Designing a minibinder against a YolD-like protein

This site on a YolD-like family protein from Bacillaceae posed a problem of mixed chemistry. Its strands placed phenylalanine and valine beside histidines and a charged arginine, with asparagine-bearing loops nearby, so a binder had to cover nonpolar surface while satisfying polar groups. All structures and binding effects described here were computed, and none was measured in a laboratory.

Target sequence: MDLKDRGMKKWHGFFMPEHVSSLKEMRHNDEKVKKPVLDENQLQEIDETLHVAIEINSPIIITLWIDGFFNKKEGFLHHIHNLDRYVRIVDNLGNASKIDFENIIKVEIAD

Starting 85-residue minibinder: SLRALMERVAEREGNPRMRRLVLAYFRELEEAYGDELEELGIEDEEDAEILYDLIFVRVNQGKPVSAFPELVRRFLALRAARRAQ

Backbone model:
């Protein structure tokens, strides 16, 4: 009676490392998300939130979509550049970000 | 001049109260550290905007102008990072 042989056969030999590696490569390409389409109410809400935030000098959190991925940026809103269609924010360390209007999905007032 | 650059950058500020506070802080820096400010060699709006942003942050944080040495270190780091891009 050899428990050692039975224990080693219980969990495997049907998962191959090569198969897992191939799935990881496919998963990366499948992780991209289609760009959300915002309706008029959502666009109006973004506009109103930006104007409130700049007036009260409150930090904001901006949700962005760029090339299939969402990101968040946090900072204080300096100004809304209507002609070139971007906003400029600065974080507490002085790092500035230029964020194009078309990449903005959501804006929230931060604490 | 540095003052003219700062005033031009400040015109883009969307909050009039913050614009006034940043410019007031800058004038205090000129009074206390005028020679050191000139030594930074700020000659265009891109560099002046870095200084504006740092003052803006310090106004929000309530930091006194006596924290100027840290402001200089941060300014130099941010300008170097921008130029490396």
């Amino acid at each position: 009676m050899d428990l050692k042989d039975r224990g080693m056969k219980k969990w495997h030999g049907f998962f191959m490392p090569e198969h897992v590696s191939s799935l990881k490569e496919m998963r990366h390409n499948d992780e991209k998300v289609k760009k959300p389409v915002l309706d008029e109410n959502q666009l109006q809400e973004i506009d109103e939130t930006l104007h409130v935030a700049i007036e009260i000098n409150s930090p904001i959190i901006i949700t962005l979509w760029i090339d299939g991925f969402f990101n968040k940026k946090e900072g204080f809103l300096h100004h809304i550049h209507n002609l070139d269609r971007y906003v400029r924010i600065v974080d507490n360390l002085g790092n500035a970000s230029k964020i194009d209007f078309e990449n903005i999905i959501k804006v929230e007032i931060a604490d | 001049s540095l003052r003219a650059l700062m005033e031009r950058v400040a015109e883009r500020e969307g909050n009039p109260r913050m614009r006034r506070l940043v410019l007031a802080y800058f004038r205090e820096l000129e009074e206390a550290y005028g020679d050191e400010l000139e030594e930074l060699g700020i000659e265009d709006e891109e560099d002046a905007e870095i200084l504006y942003d740092l003052i803006f942050v310090r106004v929000n944080q309530g930091k006194p102008v006596s924290a100027f040495p840290e402001l200089v270190r941060r300014f130099l780091a941010l300008r170097a990072a921008r130029r490396a891009q």

The starting binder laid helix 3 across target F76, H78, R88 and V90. The loop after its first helix met target H78, I54 and E55, and helix 4 reached target L93 and G94. Each trial made replacements in the template, meaning the best design up to that point.

Trial 1, N60→R/V72→R/R74→M, was expected to hurt binding greatly. Like the asparagine, R60 hydrogen-bonded to target N57 and lay against F76, while binder position 72 stayed out of steady contact. M74 rested on target L93 but lost arginine's hydrogen bond to that backbone, a plausible cost that could not be separated from the other replacements.

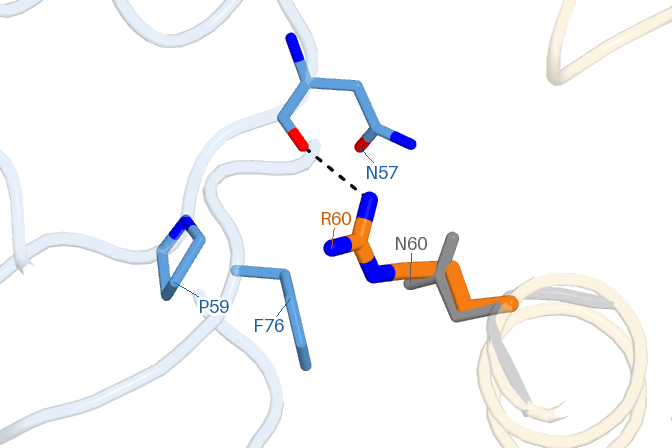
N60→R beside target N57, P59 and F76, with the old side chain gray, the new one orange and target residues blue. Throughout, dashed lines are the polar contacts of just the one model drawn; only those that persist from model to model count as bonds in the text.

In trial 2, M18→H/Q61→N was expected to hurt badly. H18 kept methionine's contact with target N57 and added a hydrogen bond. The shorter N61 still bonded to target N92, though no longer to its backbone, and binder F56 left target V90. The new polar contacts apparently offered too little compensation.

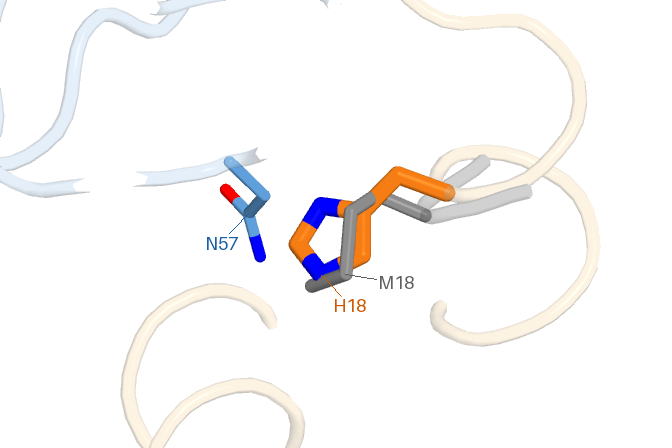
M18→H beside target N57.

Trial 3 made E13→Q alone, which was expected to hurt severely. The loop glutamate had hydrogen-bonded to target H78, whereas the neutral amide only grazed target I54, L77 and H78. Binder F56 also lost target V90, suggesting that the glutamate helped seat this template.

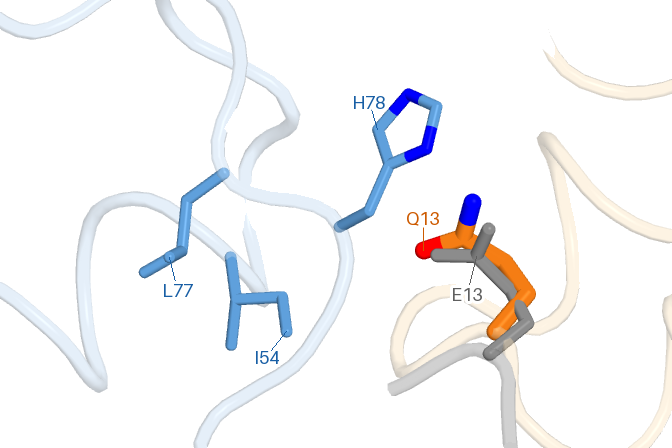
E13→Q near target I54, L77 and H78.

E13→Y/R74→E, in trial 4, was expected to hurt greatly. Y13 packed against target H78 instead of bonding to it, and hydrogen-bonded to target R88. E74, unable to donate a hydrogen bond, let go of the target L93 backbone. Binder F56 and Q61 also lost their holds on target V90 and the N92 backbone, respectively.

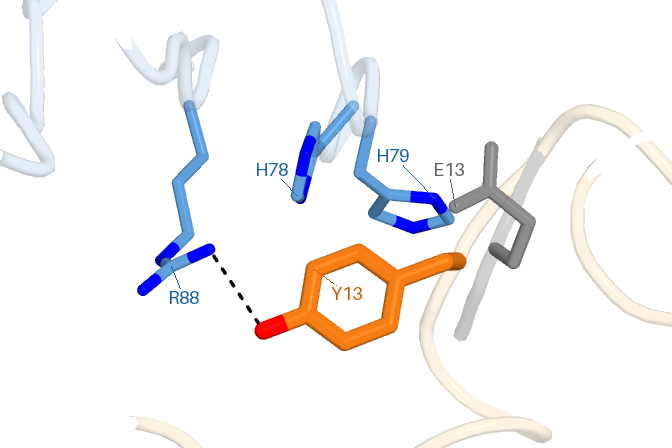
E13→Y with target H78, H79 and R88.

Trial 5 tested Y52→T, and it was expected to hurt sharply. The tyrosine on helix 3 had leaned on target H78, and without it the binder could not be placed reliably. Threonine was probably too short to substitute for the ring, and its branching may have suited the helix poorly.

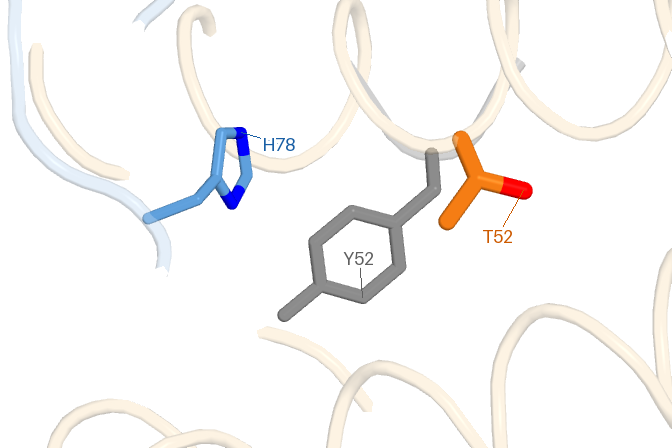
Y52→T laid onto the template's pose, beside target H78.

In trial 6, N15→V/D53→Q was expected to hurt badly. N15 had hydrogen-bonded to the backbone of target I54 and E55, while D53 had bonded to target H78 and formed a salt bridge with R88. Valine lacked the polar group and glutamine the charge, but no dependable complex emerged to show which mattered.

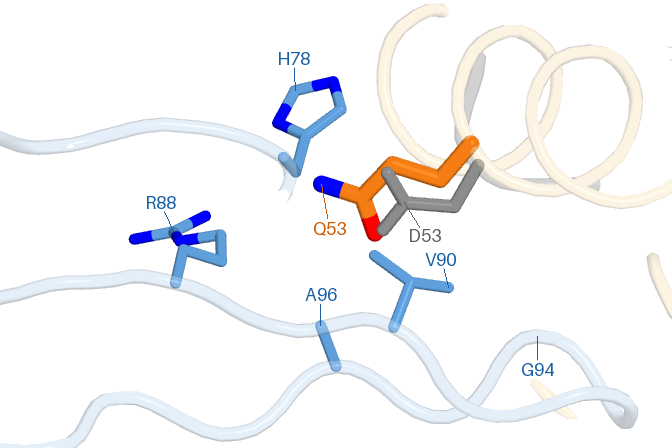
D53→Q among target H78, R88, V90, G94 and A96.

Trial 7, A77→E, was expected to help, and this design became the template. Neither residue at this helix 4 position touched the target consistently, so the contacts did not explain the gain.

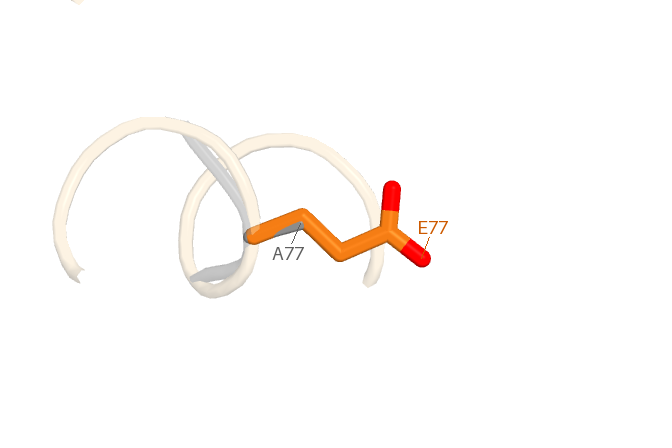
A77→E, with no target residue close enough to draw.

Trial 8 combined E13→Q/D44→E/R58→L, which was expected to help, and all three were carried forward. Q13 hydrogen-bonded to target R88 instead of H78, while binder positions 44 and 58 remained without steady contacts. Binder R12 gained a backbone hydrogen bond to target H79, although Y52, F56 and Q61 lost interactions with target H78, V90 and the N92 backbone, respectively. Given trial 3, the effect of glutamine seemed to depend on the surrounding sequence.

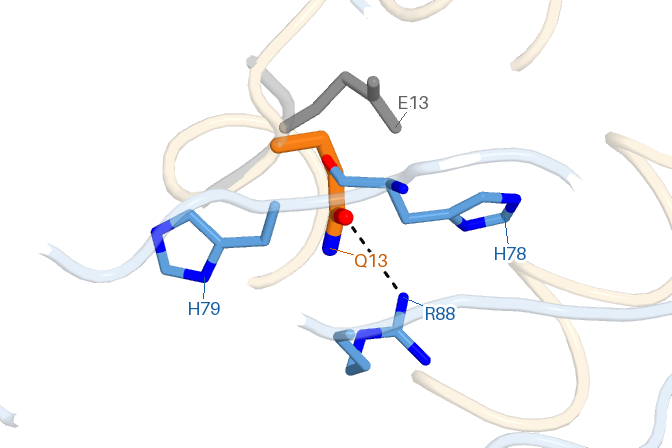
E13→Q with target H78, H79 and R88.

In trial 9, D53→M/L54→H/R74→L was expected to make little difference, and the template was retained. M53 gave up aspartate's polar bonds to target H78 and R88 but packed against H78, V90 and A96. Binder position 54 remained peripheral, and L74 lay on target L93 in place of hydrogen bonds to L93 and N95. With binder F56 also reaching target L77 and V90, nonpolar packing may have balanced the polar losses.

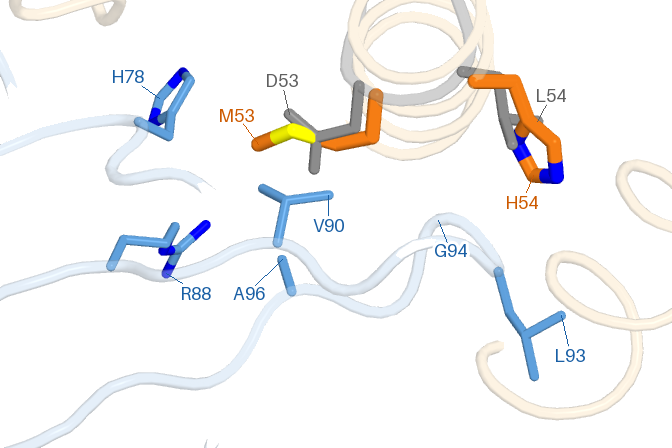
D53→M/L54→H near target H78, R88, V90, L93, G94 and A96.

F56→V/V57→Q, in trial 10, was expected to hurt severely. F56 had covered target F76 and H78, and V57 had rested against target N92. The variant's placement was uncertain, but shrinking the ring and making its neighbour polar probably eroded the nonpolar face of helix 3.

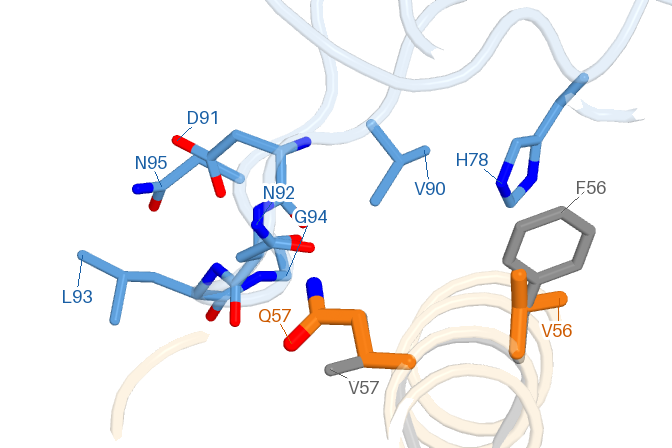
F56→V/V57→Q laid onto the template's pose, near target H78, V90 and N92.

Trial 11 introduced Q13→E/E49→Q/L78→K and was expected to hurt greatly. In the template, Q13 had hydrogen-bonded to target R88, E49 had paired with that arginine's charge, and L78 had covered target G94. No convincing bound arrangement remained. Neutralizing the salt bridge partner or charging a nonpolar contact could each have contributed.

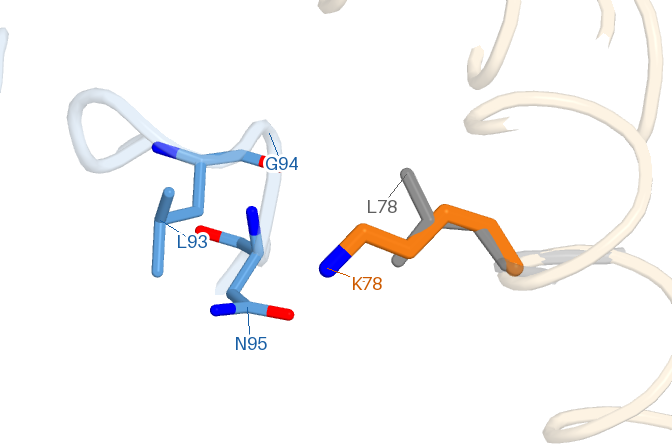
L78→K laid onto the template's pose, beside target L93, G94 and N95.

In trial 12, Q13→T/N15→S/N60→R was expected to hurt badly. The old amides had hydrogen-bonded to target R88, the I54 and E55 backbone, and N57, respectively. The shorter loop residues may have fallen out of reach, or arginine may have fitted poorly, but the complex was too uncertain to tell.

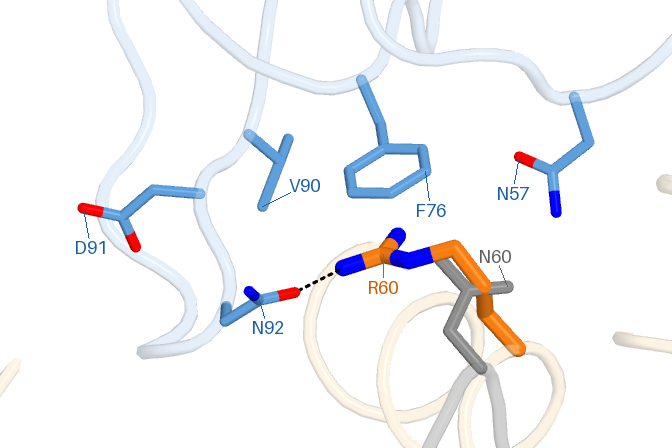
N60→R with target N57, F76, V90, D91 and N92.

Trial 13, Q61→H, was expected to hurt sharply. Glutamine had only brushed target N92, whereas histidine hydrogen-bonded to it and, along with binder V57, packed against target F14. These added contacts did not account for the setback, and showed that a larger interface need not be predicted to bind better.

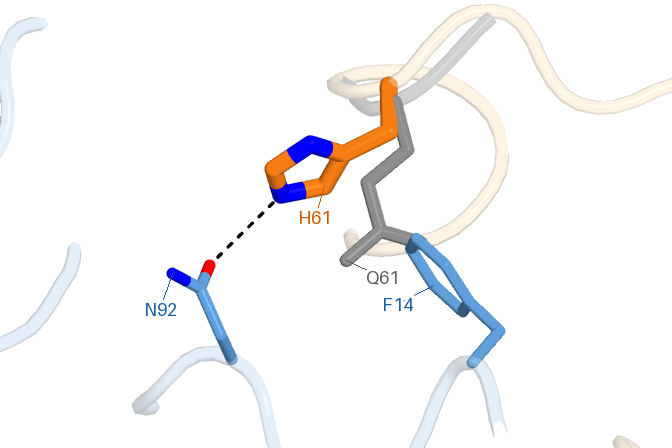
Q61→H beside target F14 and N92, with the old binder laid onto the new pose.

Q13→T/G14→L, in trial 14, was expected to hurt greatly. T13 lost the bond to target R88 and merely skimmed H78 and H79. L14 kept glycine's backbone pairing with target H78 and added packing on I54 and I80, while binder Y52 regained target H78. The contacts gave no clear cause, though leucine may have strained a loop suited to glycine.

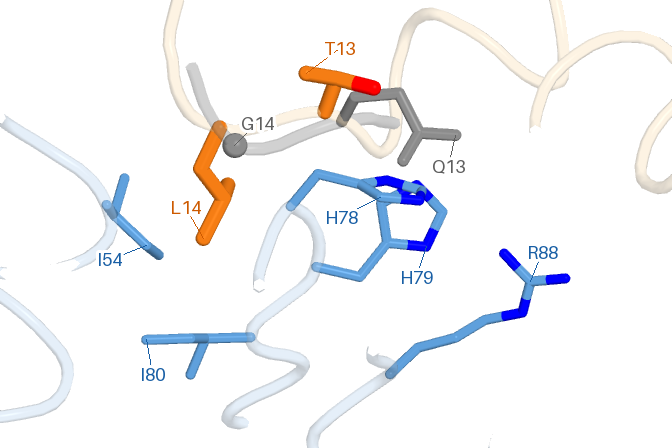
Q13→T/G14→L among target I54, H78, H79, I80 and R88.

Trial 15, F56→R/R74→F/L78→S, was expected to hurt severely. It removed the ring against target F76 and H78, the hydrogen-bond donor to target L93 and N95, and the leucine over target G94. The binder had no reliable position afterward, perhaps because helices 3 and 4 were disturbed together.

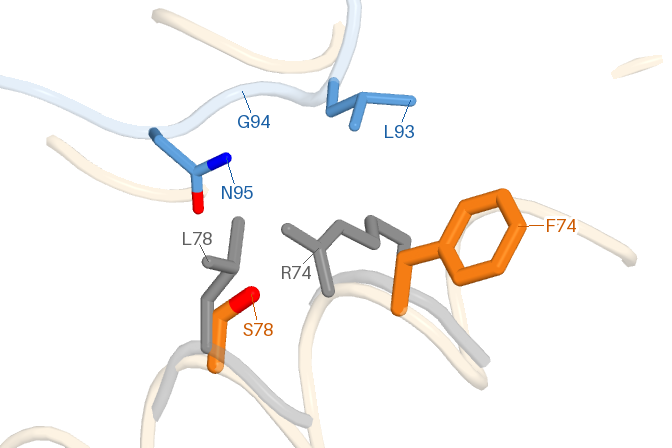
R74→F/L78→S laid onto the template's pose, near target L93, G94 and N95.

In trial 16, V9→A/V22→T was expected to help, and both replacements were kept. These positions in helices 1 and 2 had no lasting target contact before or after. Binder F56 regained target V90, while Q13 and D53 lost their hydrogen bonds to target R88 and H78, respectively. The benefit was presumably indirect, perhaps through a shift in helix packing.

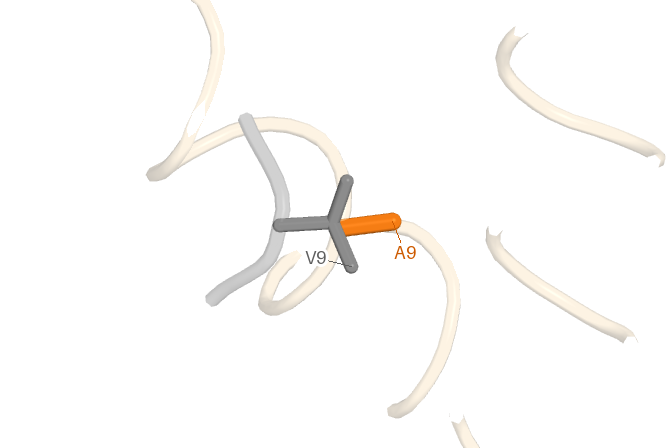
V9→A, with no target residue close enough to draw.

That design was the best overall, carrying V9→A/E13→Q/V22→T/D44→E/R58→L/A77→E. It was predicted to bind far better than the start, with a confidently modelled interface.

Final sequence: SLRALMERAAERQGNPRMRRLTLAYFRELEEAYGDELEELGIEEEEDAEILYDLIFVLVNQGKPVSAFPELVRRFLELRAARRAQ

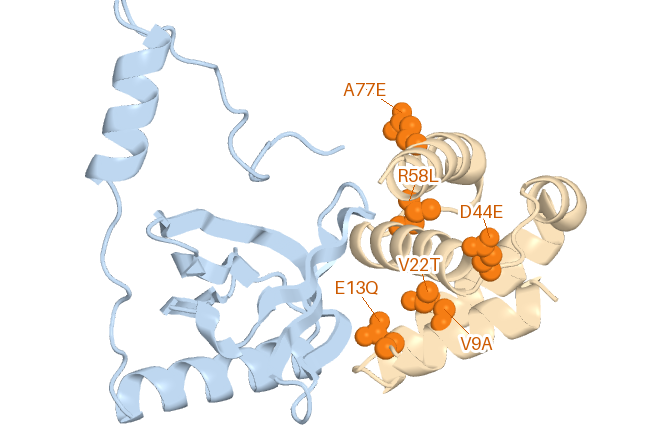
The final complex, with the target pale blue, the binder pale orange and side chains differing from the start as orange spheres.

The predictions favored an interface centred on binder helix 3: aromatic F56 over target F76, H78 and V90, nonpolar V57 against target N92, the N60 amide at target N57, and acidic E49 and D53 facing target R88. On one flank, binder R12 and G14 made backbone hydrogen bonds with target H79 and H78, the N15 amide held the target I54 and E55 backbone, and M18 covered target N57. On the other, binder R74 bonded to target L93 and N95, and nonpolar L78 covered target G94. Nonpolar residues at binder positions 53 and 74 were tolerated in one combination, and glutamine at 13 depended on context.

The predictions argued against threonine at binder position 52 and histidine at 61, and against combinations that disturbed G14, N15, F56, N60 or L78. They favored preserving those contacts and making most adjustments away from the binding face.